The target is Immunity protein 63 domain-containing protein from Flavobacterium.

Target sequence: MQYIIRNRIDNEGKMYRVDIDFIPENLSLSAFFSQINLIYYPDFIIDIYSSSSTGYEYISLRMFSDIDWEDQLWIKSVMGRELCLGEIFLHHEFMGDNIISESLFDKILYDYSIKILDTYKEDNNLNNDYINWYQDENGKKNLHWKKDMIHSLSKLSQKIALEKK

Starting binder sequence: GTVVKVYAYGKEAEVEFKDPVSDEQRSRAKRLLRSGAAFIVDLYDRGVGDAEEKIAAFIEWIARKLGVSPESVARALERVLEAIQ

Predicted starting complex, target first:
Amino acid sequence: MQYIIRNRIDNEGKMYRVDIDFIPENLSLSAFFSQINLIYYPDFIIDIYSSSSTGYEYISLRMFSDIDWEDQLWIKSVMGRELCLGEIFLHHEFMGDNIISESLFDKILYDYSIKILDTYKEDNNLNNDYINWYQDENGKKNLHWKKDMIHSLSKLSQKIALEKK
Amino acid sequence: GTVVKVYAYGKEAEVEFKDPVSDEQRSRAKRLLRSGAAFIVDLYDRGVGDAEEKIAAFIEWIARKLGVSPESVARALERVLEAIQ
């Protein structure tokens, strides 16, 4: 599986966002990454670093190391097989489901997150769309977002380094 | 009705549900409407061929989570999307 991480300009030509295309095409996996909630993104990375199952609203992730028999029944019913050692189940309520190796997912997430940091360099000086991704539903901002992202990515990098050995 | 303020794309939208929405569900309504607006924008930016069907499914999903009519959710999402333009 190959992937390309790139900026995408919205239909109005005003906002840079990050997207990922897979070869062969996998729209549900692309949507899984592009729809990670930016306000909670550092926490998501920490969950992945910890090999912990996680999620947000209509997106969820199950780690083999962190699932029970009810999760395996669910995965088997949707994917036609159980999740295996070193695999992750990715659920998108509306775009579809995937199974991917944990090590590959961690690498893709790291690469995608670096592009996210490069795209959103200024916490409060980006266009309105960046503010939306930083603000929670009540309008509250995470003023430490960039620091938290750098910290969480340092942790993920350590995990990836161990996976190569 | 219940009035909810939703923040999305640097804009504020006030939406009103004719259905009762508890205080606990107000915060959830804000999250789901914000998430719904973001989902719709992503679908159209991506050019998904079945976007209308997926949006309808998301509206039904939100309606079930909040215990309100799908029509109320659709109207609320329209208000949020209008505010961000």
């Amino acid at each position: 599986m190959q992937y390309i991480i790139r900026n995408r300009i919205d239909n109005e030509g005003k906002m840079y966002r990050v997207d990922i295309d897979f070869i062969p095409e996998n729209l549900s996996l692309s949507a899984f990454f592009s729809q990670i909630n930016l306000i909670y993104y550092p926490d998501f990375i920490i969950d992945i670093y910890s090999s912990s199952s996680t999620g947000y609203e209509y997106i969820s992730l199950r780690m083999f190391s962190d699932i029970d028999w009810e999760d395996q029944l669910w995965i088997k019913s949707v994917m036609g097989r159980e999740l295996c050692l070193g695999e992750i189940f990715l659920h998108h309520e509306f775009m579809g489901d995937n199974i991917i190796s944990e090590s590959l997912f961690d690498k893709i997430l790291y690469d995608y997150s670096i592009k996210i940091l490069d795209t959103y360099k200024e916490d409060n000086n980006l266009n309105n769309d960046y503010i939306n991704w930083y603000q929670d539903e009540n309008g509250k901002k995470n003023l430490h977002w960039k620091k938290d992202m750098i910290h969480s990515l340092s942790k993920l990098s350590q995990k990836i380094a161990l996976e190569k050995k | 009705g219940t009035v909810v303020k939703v923040y999305a794309y640097g804009k504020e939208a006030e939406v009103e549900f004719k259905d009762p929405v508890s205080d606990e569900q107000r915060s959830r309504a804000k999250r789901l409407l914000r998430s719904g607006a973001a989902f719709i924008v992503d679908l159209y930016d991506r050019g998904v061929g079945d976007a209308e069907e997926k949006i309808a499914a998301f509206i039904e999903w939100i309606a079930r989570k909040l215990g309100v009519s799908p029509e109320s959710v659709a109207r609320a999402l329209e208000r949020v999307l209008e505010a961000i333009q």

All structures and effects on binding described here are computed predictions, not measurements.

## Round 1: Y9W

The loop mutation Y9W ranks about the same as the starting design and is not kept. Tryptophan preserves the backbone hydrogen bond to target N132 and moves the side-chain contact from N132 to D129 and Y130, with no evident benefit from the larger ring.

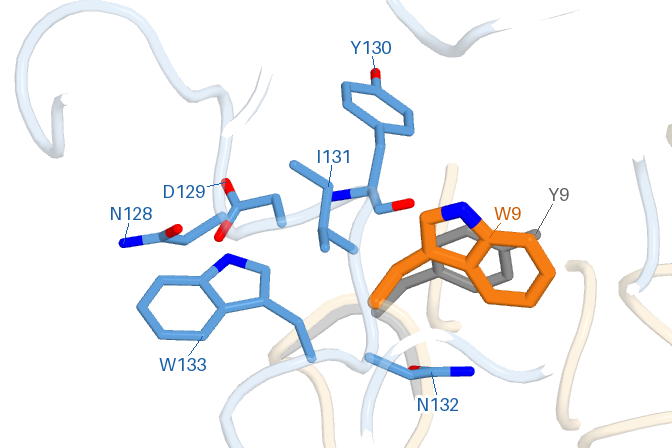
Y9W near target D129, Y130 and N132, with the old side chain gray, the new one orange and target residues blue. Each close-up shows one of several predicted models, with close polar atoms joined by dashes; some don't hold up in repeat predictions, and the text doesn't count them.

## Round 2: F39V and D45T

Together, F39V and D45T in helix 1 rank far worse, and the variant cannot be placed reliably. Binder F39 had rested against target Q35, Y58, H92 and F94, while binder D45 formed a salt bridge with target R17. Losing either the ring or the charge could be responsible.

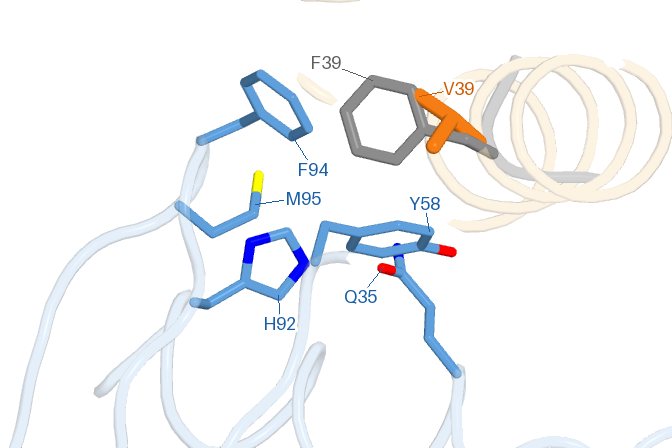
F39V, overlaid on the earlier pose, near target Y58, H92 and F94.

## Round 3: Y7R and S27E

Y7R in strand 1 and S27E in helix 1 are predicted to impair binding severely, leaving no dependable pose. Binder Y7 had lain along target E137, N138 and G139, and binder S27 grazed E137. Lost ring packing or repulsion between glutamates may contribute.

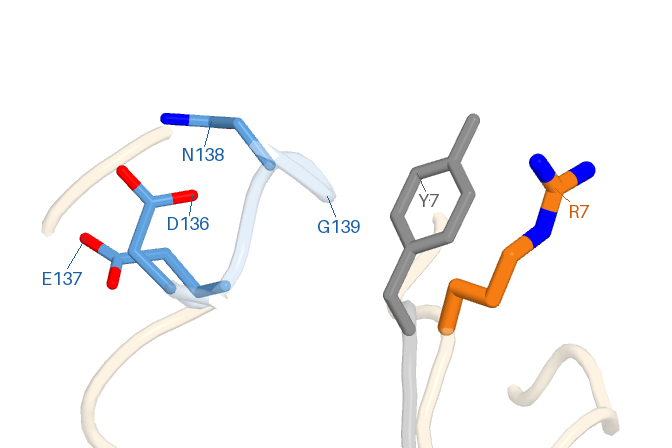
Y7R, overlaid on the earlier pose, near target E137, N138 and G139.

## Round 4: R28H and A38I

With R28H and A38I in helix 1, the design ranks better, and both mutations carry forward. Neither original residue made a lasting contact. Histidine only brushes target E57, whereas isoleucine settles against target Q35 and W133. That added nonpolar surface is a plausible explanation, though neither mutation is tested alone.

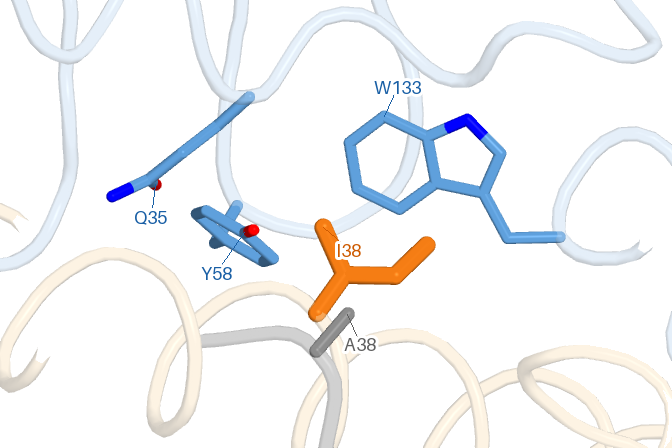
A38I beside target Q35, Y58 and W133.

## Round 5: I38K and F39E

The neighboring mutations I38K and F39E rank far worse than the best design so far, and no trustworthy pose emerges. Binder I38 had contacted target Q35 and W133, and binder F39 the target's Y58, H92, F94 and M95. Burying charges against this largely aromatic surface is probably costly.

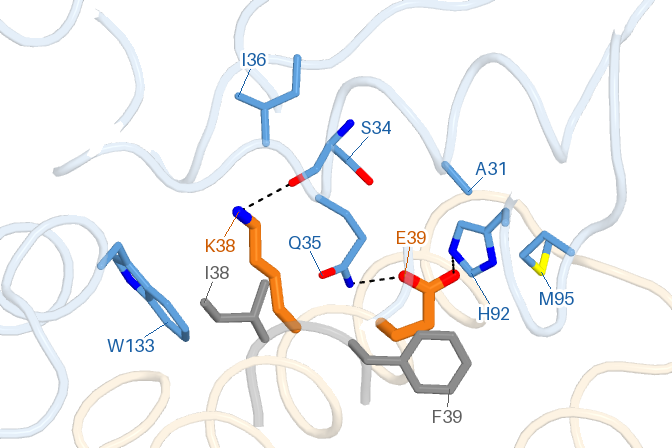
I38K and F39E near target Q35, H92, M95 and W133.

## Round 6: R34L and F39S

Combining R34L with F39S in helix 1 is predicted to impair binding greatly. Leucine loses the arginine's hydrogen bonds to target N37 and the backbone of W133 and Q135. Serine bonds to target Q35, but seems too small and polar to replace the ring's packing. The pose also shifts.

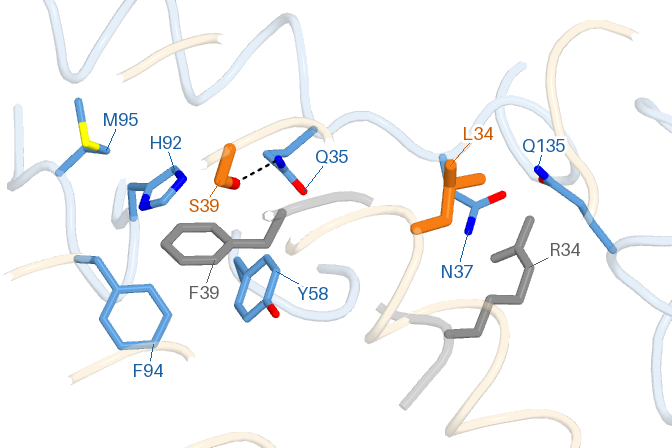
R34L and F39S near target Q35, N37, Y58 and Q135.

## Round 7: Y9N and W61L

Y9N in the loop and W61L in helix 2 rank far worse. Asparagine gives up the tyrosine's contact with target W133. Leucine still reaches target E93 and F94, but no longer E57 and Y58. Both mutations remove a broad aromatic surface, so either may account for the loss.

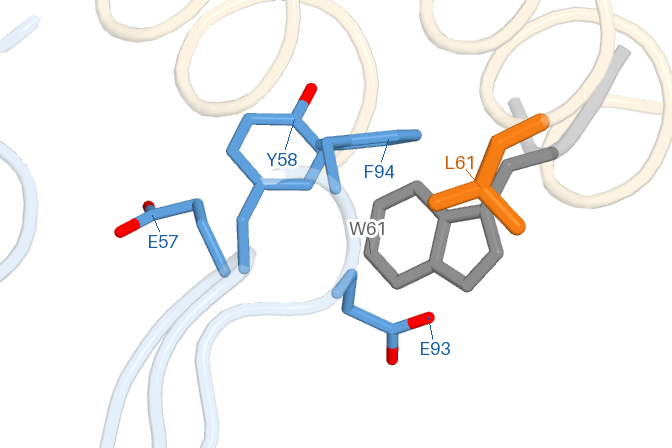
W61L beside target E57, Y58, E93 and F94.

## Round 8: I38R

On its own, I38R ranks worse. Arginine finds a hydrogen bond to the backbone of target S34 but gives up the isoleucine's packing against target Q35 and W133. This suggests that a compact hydrophobic side chain suits the site better than a long charged one.

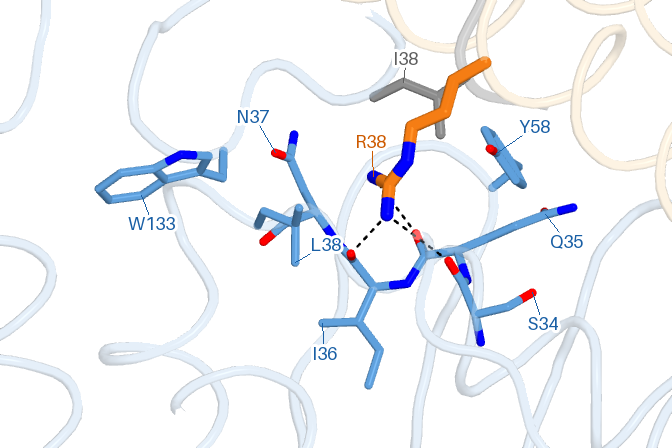
I38R near target S34, Q35 and W133.

## Round 9: K30V and R34A

K30V and R34A in helix 1 leave predicted binding about unchanged and are not kept. Their hydrogen bonds to target N37, W133, Q135 and N138 disappear and the pose shifts, bringing binder Y7 against target W133. Those bonds appear replaceable, which makes F39S the likelier cause of the loss in round 6.

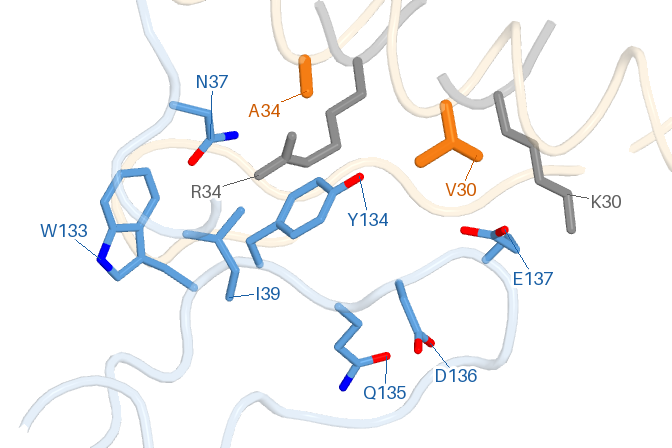
K30V and R34A near target N37, W133, Q135 and E137.

## Round 10: K5L and F39P

The variant with K5L in strand 1 and F39P in helix 1 ranks far worse and has no reliable placement. Binder K5 had only skimmed target E137. Proline is the stronger suspect, since it removes the ring facing target Y58 and F94 and tends to disrupt helices.

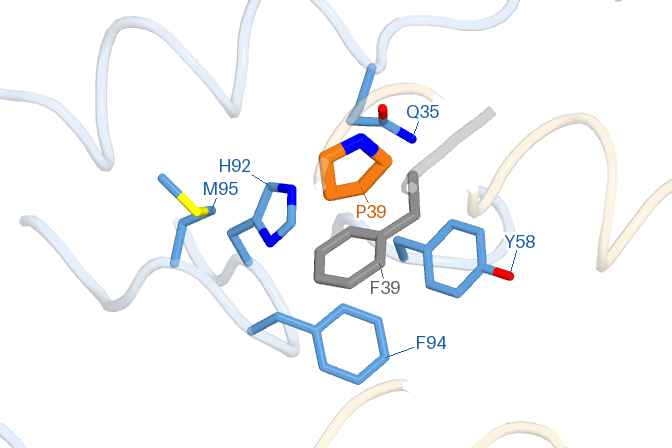
F39P near target Y58, H92, F94 and M95.

## Round 11: F58M

F58M in helix 2 is predicted to improve binding and carries forward. Methionine touches target Y58 and F94 just as phenylalanine did, so its partners alone do not explain the gain. Its flexibility may allow a closer fit: elsewhere, binder R31 gains a salt bridge to target E137, and binder G10 a backbone hydrogen bond to target D129.

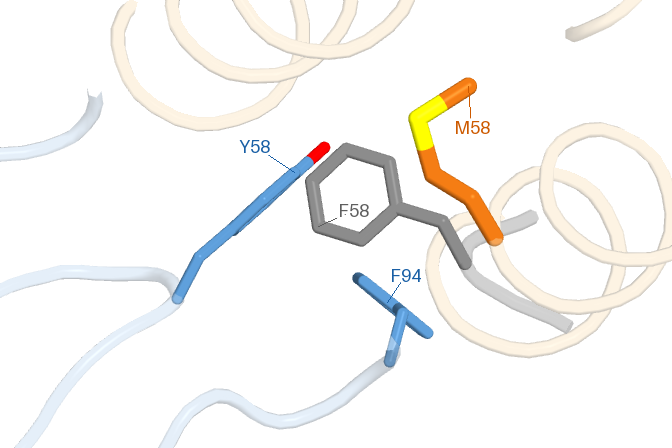
Binder F58M beside target Y58 and F94.

## Round 12: G36N and D42S

G36N and D42S, both in helix 1, rank far worse. Serine loses the aspartate's salt bridge to target R17 and hydrogen bond to target S34. Asparagine contacts target Y58, but binder L32 and F39 lose hold of that residue, perhaps because the new side chain crowds a space glycine left open.

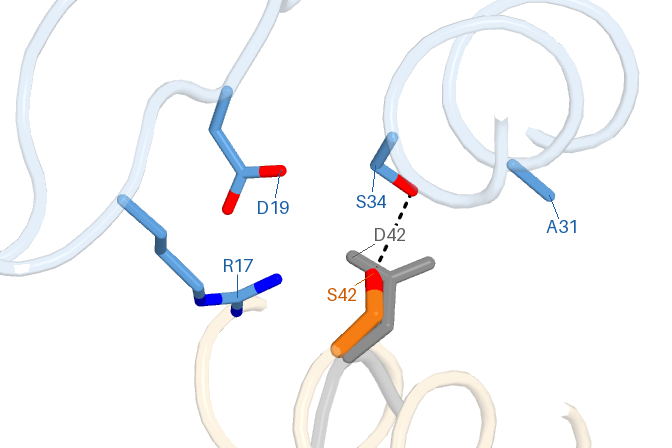
D42S near target R17, D19 and S34.

## Round 13: L32M and D45N

Pairing L32M with D45N in helix 1 is predicted to impair binding sharply. The pose shifts, and methionine loses the leucine's contacts with target E57 and Y58. Asparagine retains none of the aspartate's links to target R8, Y16 and R17, and only grazes target Y130.

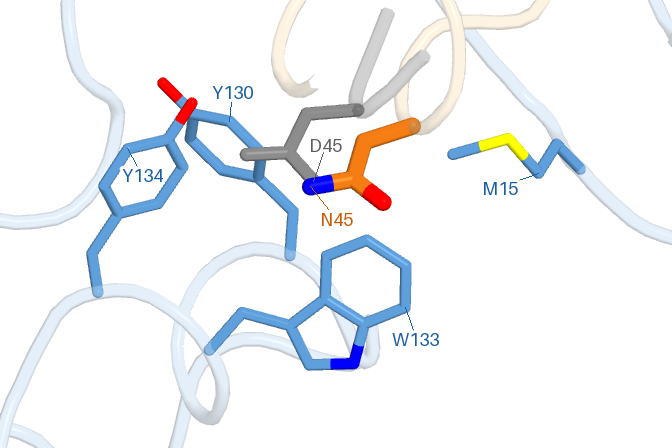
D45N near target M15, Y130 and W133, with the old binder overlaid on the new pose.

## Round 14: V15L and A51K

V15L in strand 2 and A51K in helix 2 rank better, and both join the best design so far. Neither position has a persistent target contact before or after, so direct contacts do not explain the result. The effect may be indirect, as binder S35 gains a hydrogen bond to target Q35.

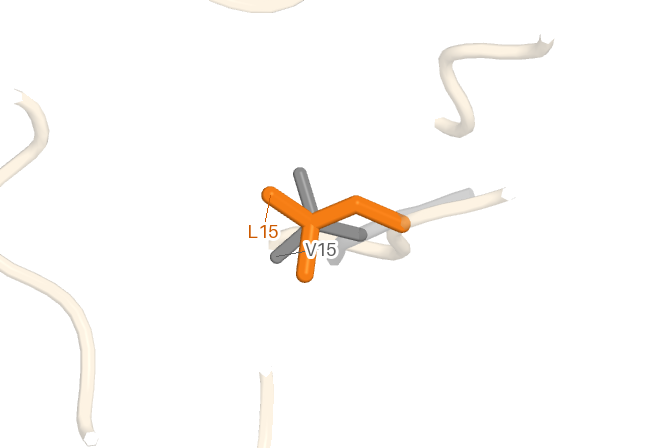
V15L, with no target residue close enough to be drawn.

## Round 15: D42F and M58F

D42F together with the reversion M58F ranks worse. At binder position 42, contact with target S30 and A31 replaces the polar bonds to target R17 and S34. Binder position 58 keeps its partners, but undoing round 11 could itself explain the drop, so the cost of D42F is uncertain.

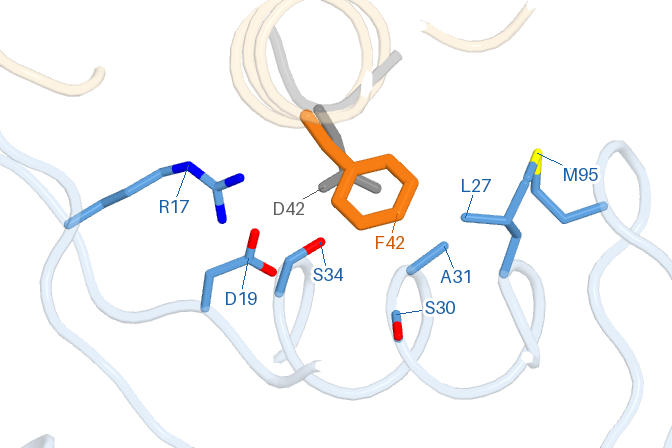
D42F near target R17, S30, A31 and S34.

## Round 16: F39W and R46H

F39W and R46H in helix 1 are predicted to impair binding heavily, and the pose becomes uncertain. Binder R46 had formed salt bridges with target D19 and D21, which a shorter, mostly neutral histidine is unlikely to maintain. Tryptophan may also be too bulky for the phenylalanine's site.

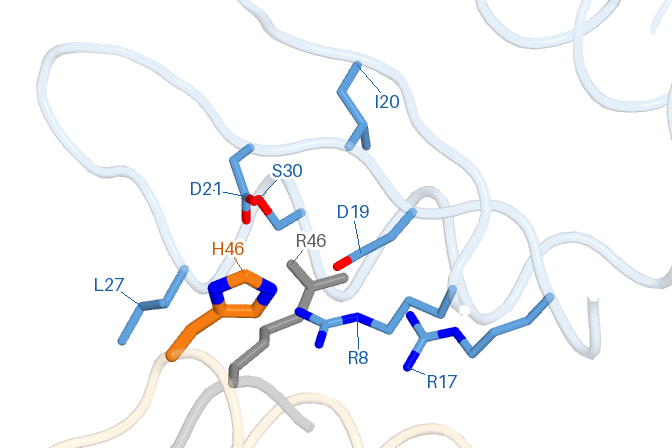
R46H, overlaid on the earlier pose, near target D19, I20 and D21.

## Round 17: L32A and F39W

With L32A and F39W, the design ranks far worse. Alanine keeps the backbone hydrogen bond to target Y58 but no longer reaches target E57. Tryptophan holds target H92, F94 and M95 yet loses Y58. Both F39W variants fare poorly, suggesting that shape matters as well as aromatic character, though neither isolates it.

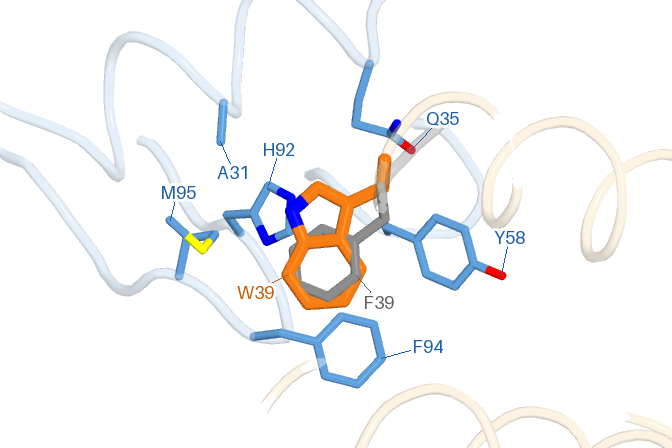
F39W near target Y58, H92, F94 and M95.

## Round 18: D45N

D45N alone ranks far worse. The pose shifts, and although asparagine still touches target R8, the salt bridges to target R8 and R17 and the hydrogen bond to target Y16 are gone. The two side chains are nearly the same size, which points to the missing charge and could also explain round 13.

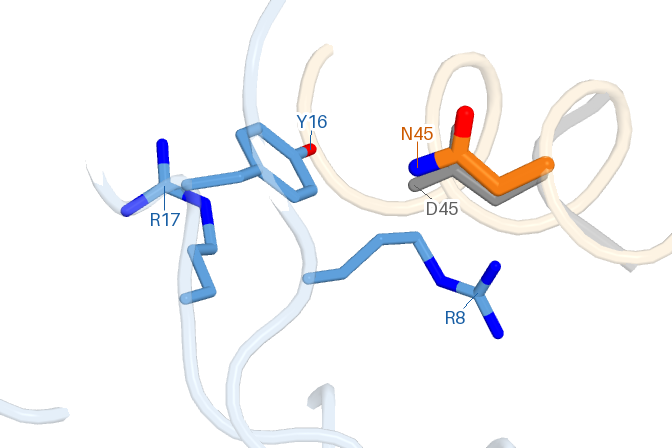
D45N beside target R8, Y16 and R17.

## The final design and what the target favors

The best design overall comes from round 14 and carries V15L, R28H, A38I, A51K and F58M. It ranks far better than the start, and its interface is predicted with confidence.

Final binder sequence: GTVVKVYAYGKEAELEFKDPVSDEQRSHAKRLLRSGAIFIVDLYDRGVGDKEEKIAAMIEWIARKLGVSPESVARALERVLEAIQ

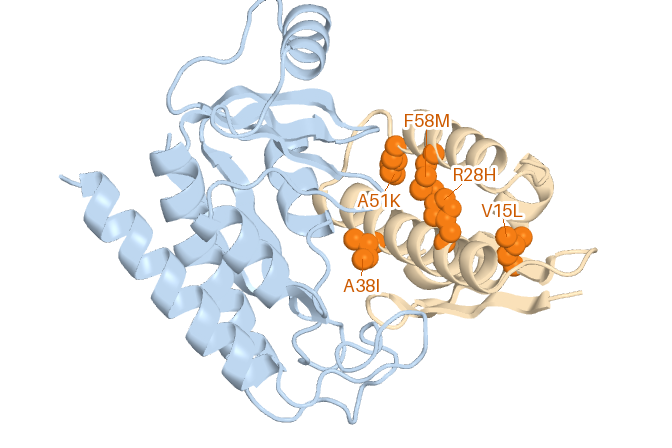
The final complex, with the target pale blue, the binder pale orange and side chains that differ from the start as orange spheres.

The predictions favor hydrophobic cover for the target's Y58, H92, F94 and M95, supplied by binder F39, L43, M58 and W61. Methionine outranks phenylalanine at binder position 58. Every variant replacing F39 or W61 ranks far worse, although always alongside a second mutation. The same caveat applies to keeping binder L32 and G36, whose backbones bond to target Y58. At binder position 38, isoleucine is preferred to a positive charge.

They also favor matched charges along helix 1. The clearest case is binder D45, facing target R8 and R17. With less direct support, binder D42 pairs with target R17, and binder R46 with target D19 and D21.

Binder Y9 tolerates tryptophan, and K30 and R34 tolerate smaller side chains together. The changes to avoid, by these predictions, are neutralizing D45, resizing or charging F39, and putting charge at position 38.